# Designing an antibody Fv against a DUF1905 domain-containing protein

A leucine in a surface loop marks this site on a bacterial DUF1905 domain-containing protein. Nearby strands present a phenylalanine among charged side chains. The structures here are modeled, and every outcome is a prediction drawn from them, not a measurement.

Target sequence: MTNAPRRFTGTLTESGSRAFVELPFDPDDAWGPKDRHYVAGHVGGRRFRGVLDRTALGFVLPLGPAWRRDNGIVPGATIDVELVPEGPLVESLDADIATALDAAPKAGSLFRSIAPFYRKNFVRWITSAKRPETRSARIAEMVNLLATGKIER

Starting antibody: VH: QVQLVQSGGEVKKPGASVKVSCKASGYTSTDLFISWVRQAPGQGLEWMGWIREKFDRTKYAQKVQGRVSMTIDTHTSTANMELRSLRSDDTAVYYCAKPSGSGPVYIFDGGFAVWGQGTTVTVSS VL: DVVMTQSPLSLPVTLGQPASISCRSSQSLLGGFFPNLLSWFQQRPGQSPRRLIYKASNRDSGVPDRFSGSGSGTDFTLKISRVEAEDVGVYYCMQLSHGPATFGGGTKVEIK

Modelled complex:
């Protein structure tokens, strides 16, 4: 599995008050299984950040009414889509942080599934430590918090 | 208008395979979606899986995973379901079903709008 | 998998009287991207199933208006306002809000 970008064309589909583009691939297969897939990239040539939704038929990329209005995109439009998992990614973290998360499966799984905001908060807190022993203690504390289901200090 | 016409009934021995076909009469769309449902004698409806032409995607019920294959012949708008390693408890009427239209809106609106006539498969020694 | 529980299992009715069939899901059908994907099917003796209701309350084309569906989340109901002889058969609910599709066990409607 890699975290490489995926590119496709899709059709904006509307059902009730919801509008979405279907993914032609399974993000769990492409990028590894996660409870939530937070993604970034481009939709219709415009910058995009969002989260994928799981349905009985596969994953969809929801596009909200404000975003559609602001970008002039209507149902039935063919749209170029490029998506990548939004970081911080465990595979791109400093080795001591990544190793600690990989050694703790529960903590690692939760870290990969929570919103980027919380991941950034943990990483920023750890990397702001001036002393190595403080950094090590913060890594251990993050792992313990995540292992018990907590996503903030 | 659109009808699902299934192949005729079959009698098979345990260990054999059966292939049930389901033709979408009067249908020309490129996004055929077919669900397969079976019903053992005197029993309820049991979902077996679905196949969607778009994205070349299938999903099988866990109970039959590994023994079932579903395909679509796009030239004839015909879905096929093959069940291998048959057992006596595979004796059932096998149905195909589809949404009233094409695309995800019709599938998410509950699917199963149009049903085939059913194909009786009897597995006996 | 989401378990769909129907009640009653057998429903003897008098012609011209109302009938009501209940379907309960083990998980809320509001939790998916598409809420309340709940369908009702009628299977007359010796026939294929026929969809009556989709998305909990929408009647299919050609279905008599004596059939109505209601409910949301975990509790759903199919009602027949005045039962006719042709309504004999087994009725099934089915959900598609969560994968995989799952059917209720059925309710057999019979004329007394």
């Amino acid at each position: 599995m890699t975290n490489a970008p995926r590119r496709f064309t899709g059709t904006l589909t509307e059902s009730g008050s919801r509008a979405f583009v279907e993914l032609p691939f399974d993000p769990d297969d492409a990028w590894g299984p996660k409870d939530r897939h937070y993604v970034a990239g481009h939709v219709g040539g415009r910058r995009f950040r969002g989260v994928l939704d799981r349905t009985a038929l596969g994953f969809v990329l929801p596009l909200g009414p404000a975003w559609r209005r602001d970008n002039g995109i209507v149902p039935g439009a063919t749209i170029d889509v490029e998506l990548v998992p939004e970081g911080p990614l465990v595979e791109s973290l400093d080795a001591d942080i990544a190793t600690a998360l990989d050694a703790a499966p529960k903590a690692g799984s939760l870290f990969r599934s929570i919103a980027p905001f919380y991941r950034k908060n943990f990483v920023r807190w750890i990397t702001s430590a001036k002393r190595p022993e403080t950094r090590s203690a913060r890594i251990a504390e993050m792992v313990n918090l995540l292992a018990t289901g907590k996503i903030e200090r | 208008q659109v009808q699902l016409v299934q192949s005729g009934g079959e009698v098979k021995k345990p260990g054999a395979s059966v292939k049930v076909s389901c033709k979408a009469s009067g249908y020309t769309s490129t996004d055929l979606f077919i669900s397969w449902v079976r019903q053992a004698p005197g029993q309820g409806l049991e979902w077996m899986g679905w196949i969607r032409e778009k994205f070349d995607r299938t999903k099988y019920a866990q109970k039959v995973q590994g023994r079932v294959s579903m395909t679509i012949d796009t030239h004839t708008s015909t879905a096929n379901m093959e069940l291998r390693s048959l057992r006596s408890d595979d004796t059932a009427v096998y149905y195909c079903a589809k949404p009233s239209g094409s695309g995800p809106v019709y599938i998410f609106d509950g699917g199963f709008a149009v049903w085939g006539q059913g194909t009786t498969v009897t597995v006996s020694s | 998998d989401v378990v769909m529980t129907q009640s009653p299992l057998s429903l003897p009715v008098t012609l011209g009287q109302p009938a009501s069939i209940s379907c309960r899901s083990s998980q809320s059908l509001l939790g998916g991207f598409f809420p309340n994907l709940l369908s009702w099917f009628q299977q007359r003796p010796g026939q294929s199933p026929r969809r009556l209701i989709y998305k909990a309350s929408n009647r299919d084309s050609g279905v008599p208006d004596r059939f109505s569906g209601s409910g949301s989340g975990t509790d759903f109901t199919l009602k027949i306002s005045r039962v006719e002889a042709e309504d004999v058969g087994v009725y099934y609910c089915m959900q598609l809000s969560h994968g995989p599709a799952t059917f209720g066990g059925g309710t057999k409607v019979e004329i007394k």

Numbering runs sequentially along each chain. Antibody residues are marked heavy-chain or light-chain, and all others belong to the target.

The leucine is L57, and at the start heavy-chain F33, W50, I107 and F108 gather around it. The phenylalanine, F20, meets heavy-chain P104 and F108 and light-chain F33 and F34, while E22 pairs with heavy-chain R52. Each candidate is built from, and compared with, the best design so far, called the template.

1. Heavy-chain R57G removes a CDR-H2 arginine that hydrogen-bonds to the backbone of target L23 and L57. The candidate performs on par with the template in silico and is not kept. Glycine makes no lasting contact, so those bonds probably add little here, perhaps because water can satisfy the same backbone groups.

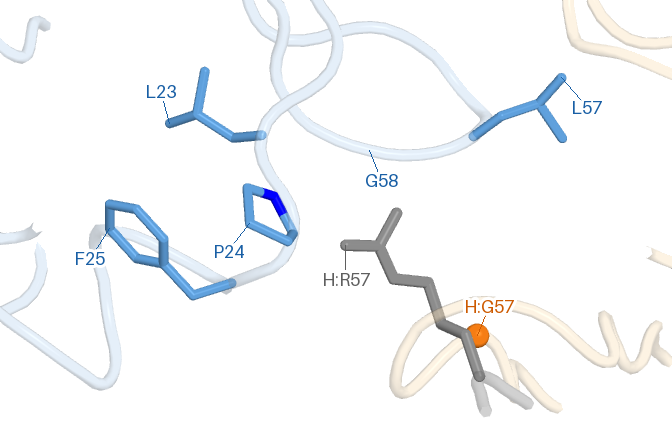
Heavy-chain R57G is shown with the old side chain in gray, the new residue in orange, and target L23, P24, F25, L57 and G58 in blue. Dashes in these pictures mark polar contacts in a single prediction; the text goes by what most predictions agree on, which may be fewer bonds.

2. Light-chain H98Y replaces a CDR-L3 histidine that only grazes target A56. This candidate outperforms the template in silico and takes its place. Tyrosine also just brushes A56, so the contacts do not explain the gain.

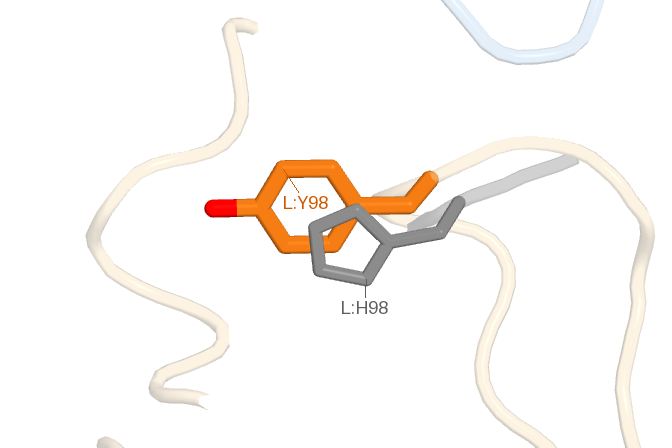
Light-chain H98Y is shown with no target residue near enough to draw.

3. Heavy-chain W50L/F55I exchanges two CDR-H2 aromatics for aliphatic residues. The tryptophan rests against target L57, and the phenylalanine against E22 and P24. In silico the pair underperforms, and the template stands. The new leucine hardly reaches L57, the isoleucine keeps only P24, and heavy-chain F33 also loses L57, although light-chain L96 gains it. Broad rings may cover this surface better than smaller branched chains, but the two effects cannot be separated.

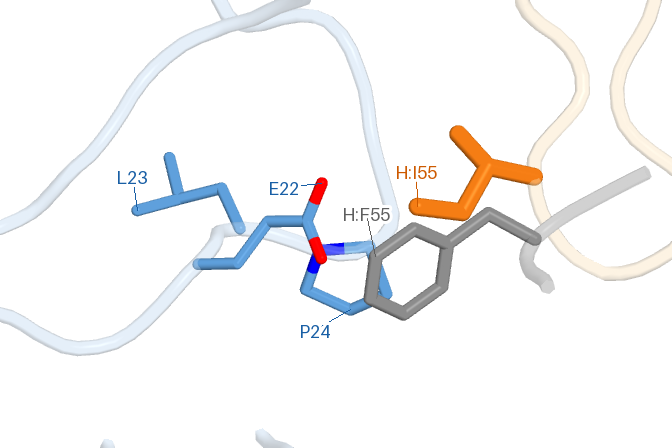
Heavy-chain F55I is shown beside target E22, L23 and P24.

4. Heavy-chain R52P/D109S changes the arginine that forms a salt bridge with target E22, along with a CDR-H3 aspartate that has no stable partner on the target. The candidate underperforms in silico and is dropped. Neither new residue engages the target, and heavy-chain F55 slips off E22. Losing the charge pair is a plausible cause, though proline may also distort CDR-H2 and the serine could contribute.

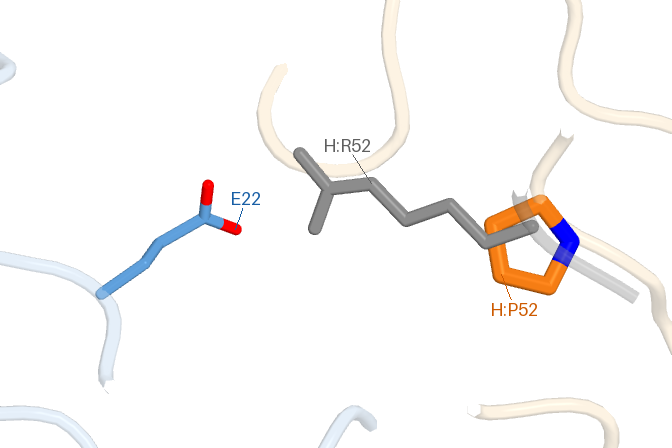
Heavy-chain R52P is shown with target E22.

5. Heavy-chain F108L alters a CDR-H3 ring lying against target F20 and L57. The computed result is essentially level, so the template keeps phenylalanine. Leucine holds L57 but gives up F20, which suggests that a smaller hydrophobic side chain suffices in this template.

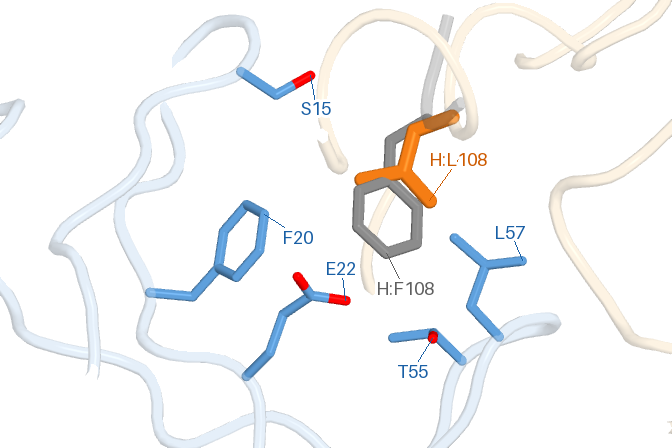
Heavy-chain F108L is shown among target S15, F20, E22, T55 and L57.

6. Heavy-chain I107L comes with light-chain S97Y. The isoleucine touches target L57, while the CDR-L3 serine makes no persistent contact. Together they outperform the template in silico, and both are carried forward. The leucine still meets L57. The tyrosine hydrogen-bonds to D53, lies against D53 and R54, and forms a backbone-to-backbone hydrogen bond with A56. The antibody also shifts on the target: heavy-chain W50 bonds to the A56 backbone and heavy-chain R57 pairs with D26, while some packing on F20, T55 and L57 is lost. Tyrosine's reach and hydroxyl offer an appealing explanation, but neither substitution is tested alone.

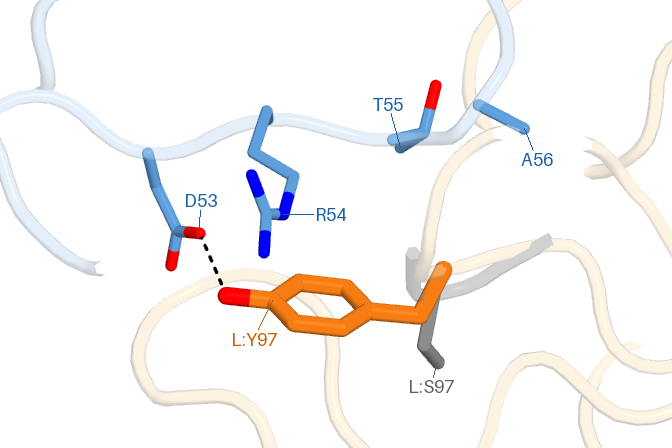
Light-chain S97Y is shown with target D53, R54, T55 and A56, with the earlier antibody superimposed on the new pose.

7. Light-chain G32I/F33I changes adjacent CDR-L1 residues. The glycine scarcely reaches target D53, while the phenylalanine contacts R18, F20, D53, V60 and P62 and bonds to D53 through its backbone. The candidate outperforms in silico and becomes the template. Light-chain I32 now sits against R36, V51 and D53, with its own backbone bond to D53. Light-chain I33 keeps the ring's partners and adds a backbone bond to R18, and light-chain F34 regains F20 and also bonds to D53. The pair probably fills unused space and settles the loop's backbone around the aspartate.

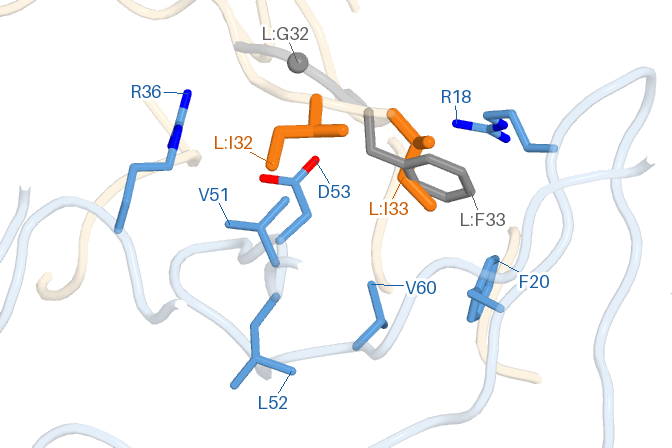
Light-chain G32I/F33I is shown with target R18, F20, R36, V51, L52, D53 and V60.

8. Heavy-chain S35F is combined with light-chain Y98L. The CDR-H1 serine lies just within reach of target L57, and the tyrosine by now leans on R54. This candidate underperforms by a wide margin in silico and is discarded. The phenylalanine contacts L57 and the leucine retains R54, but a salt bridge that the template has acquired between heavy-chain D109 and R18 disappears. These contacts hardly account for so large a drop. A bulky ring at the base of CDR-H1 may crowd neighboring loops, or the tyrosine may matter in ways its contacts do not show.

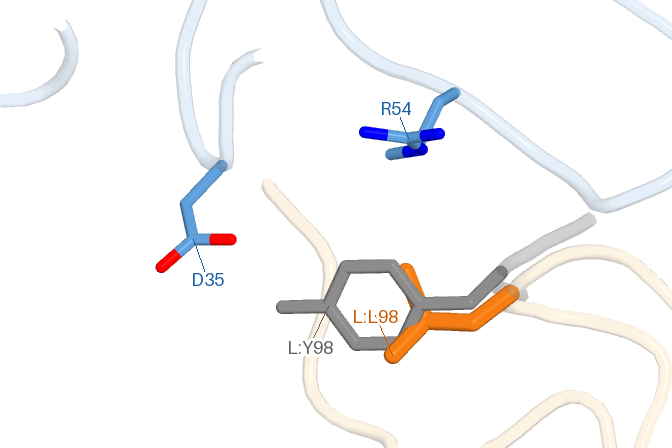
Light-chain Y98L is shown near target D35 and R54.

9. Heavy-chain F55N and light-chain F34N each turn a ring into a small amide. The heavy-chain ring covers target E22 and P24, and the light-chain ring spans R18, F20, D53, T55 and V60. The combination underperforms in silico, leaving the template unchanged. Heavy-chain N55 loses touch with the target. Light-chain N34 hydrogen-bonds to D53 and the R54 backbone but abandons the ring's other partners. New polar bonds apparently fail to repay the nonpolar packing lost across the two positions.

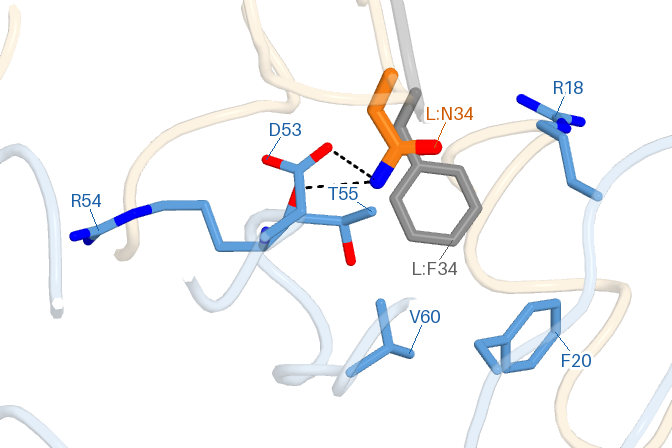
Light-chain F34N is shown with target R18, F20, D53, R54, T55 and V60.

10. Heavy-chain L107F accompanies light-chain Y97I. The leucine contacts target L57, while the tyrosine hydrogen-bonds to R36 and D53 and rests on D53 and R54. In silico this candidate underperforms, and neither substitution is retained. The phenylalanine, despite its size, only skims L57, and the isoleucine preserves just the backbone bond with A56. Isoleucine has no hydroxyl to offer this charged patch, which is a likely cost, although a poorly fitting phenylalanine may share the blame.

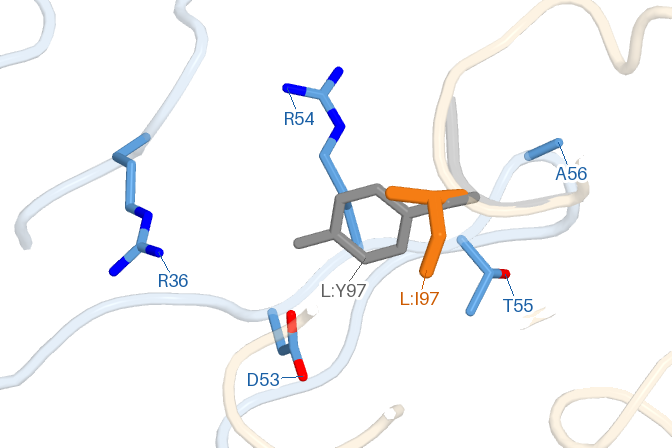
Light-chain Y97I is shown with target R36, D53, R54, T55 and A56.

11. Light-chain L96A shortens a residue that touches target A56 and L57 and shares a backbone hydrogen bond with A56. The candidate roughly matches the template in silico and is not adopted. Alanine loses the packing but keeps the bond, and heavy-chain Y106 meets L57 as heavy-chain W50 leaves it. The leucine side chain seems dispensable, perhaps because its neighbors adjust.

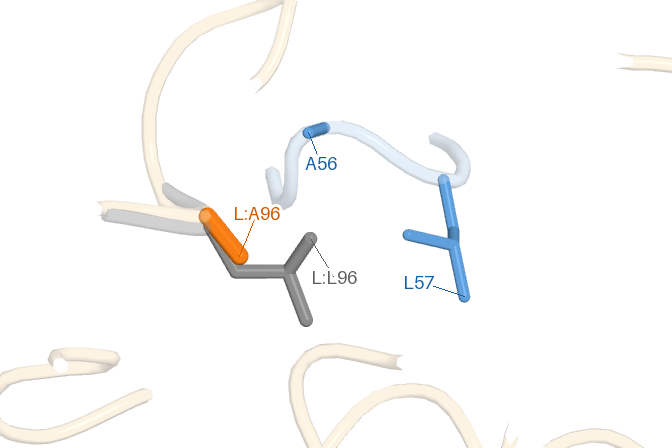
Light-chain L96A is shown beside target A56 and L57.

12. Heavy-chain F108H is paired with light-chain F34G. The heavy-chain ring now reaches target F20, E22, T55, L57, G58 and V60, and the light-chain ring covers R18, F20, D53, T55 and V60. The pair underperforms in silico and is set aside. Histidine makes only a hydrogen bond to S15, glycine keeps only the backbone bond to D53, and heavy-chain L107 loses L57. Stripping both rings from the patch around F20 and V60 probably leaves too much of it uncovered.

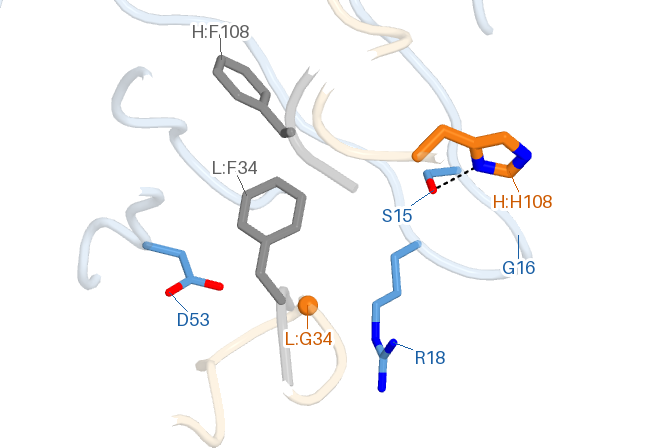
Heavy-chain F108H and light-chain F34G are shown with target S15, G16, R18 and D53, with the earlier antibody superimposed on the new pose.

13. Heavy-chain P104T joins light-chain G31Q. The CDR-H3 proline sits against target T13, F20 and E22, and the glycine lightly brushes R36 and D53. The candidate underperforms heavily in silico, so the template stays. Threonine retains only E22, glutamine hydrogen-bonds to R36, and heavy-chain V105 and F108 lose some of their contacts. Proline restricts a backbone, whereas glycine permits unusual turns, so either substitution could upset the shape of its loop.

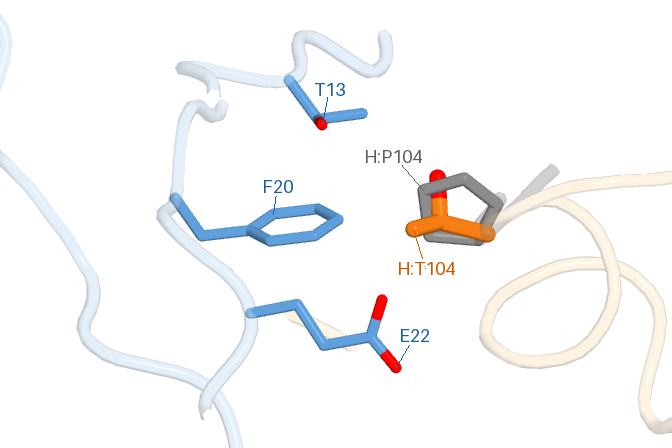
Heavy-chain P104T is shown with target T13, F20 and E22.

14. Heavy-chain V105Y is made with light-chain I32R. The valine touches target S15, and the isoleucine lies against R36, V51 and D53. This candidate underperforms in silico and is not kept. The tyrosine contacts T13 instead of S15. The arginine keeps the backbone bond to D53 but loses the packing and brings a positive charge close to R36. Repulsion and lost packing are plausible causes, though the heavy-chain change may also contribute.

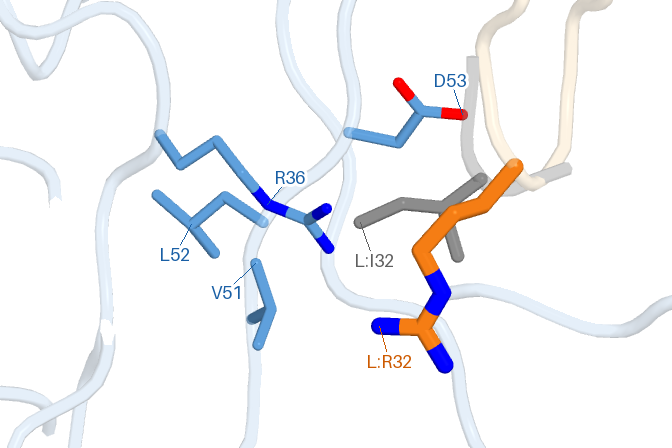
Light-chain I32R is shown with target R36, V51, L52 and D53.

The best design overall is candidate 7, which carries heavy-chain I107L and light-chain G32I/F33I/S97Y/H98Y. It far outperforms the starting antibody in silico, and its interface is predicted with confidence.

Final antibody: VH: QVQLVQSGGEVKKPGASVKVSCKASGYTSTDLFISWVRQAPGQGLEWMGWIREKFDRTKYAQKVQGRVSMTIDTHTSTANMELRSLRSDDTAVYYCAKPSGSGPVYLFDGGFAVWGQGTTVTVSS VL: DVVMTQSPLSLPVTLGQPASISCRSSQSLLGIIFPNLLSWFQQRPGQSPRRLIYKASNRDSGVPDRFSGSGSGTDFTLKISRVEAEDVGVYYCMQLYYGPATFGGGTKVEIK

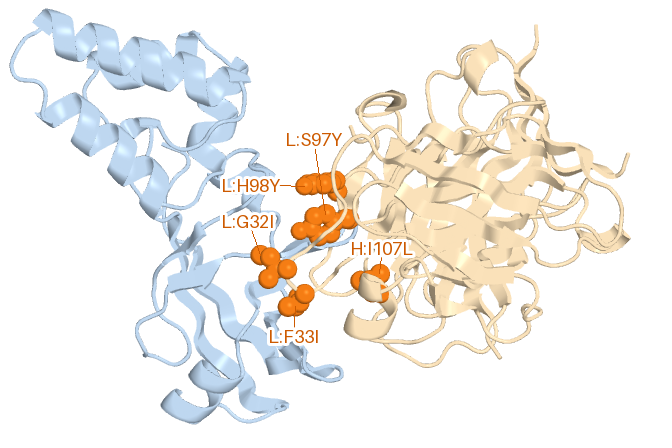
The final complex is shown with the target in pale blue, the antibody in pale orange, and side chains that differ from the start as orange spheres.

Against this target, the predictions favor hydrophobic cover over L57, F20 and V60, bordered by well-placed polar bonds. Heavy-chain F33, W50, L107 and F108 surround L57, while heavy-chain P104 and F108 and light-chain I33 and F34 cover F20. D53 takes backbone hydrogen bonds from light-chain positions 32 to 34, where the favored run is isoleucine, isoleucine, phenylalanine. Tyrosines are preferred at light-chain 97 and 98, beside R54, and a ring at heavy-chain 55, over P24. Complementary charges complete the modeled interface: heavy-chain R52 and K54 pair with E22, heavy-chain K59 with D26 and D29, and heavy-chain D109 with R18.

Heavy-chain 57 and light-chain 96 tolerate small residues in the templates tested, and heavy-chain 108 accepts leucine in an early one. Although the evidence comes from paired substitutions, the predictions argue against trading interface rings for small or polar residues, removing heavy-chain R52, adding bulk at heavy-chain 35 or 107, replacing heavy-chain P104 or light-chain G31, and placing a positive charge beside target R36.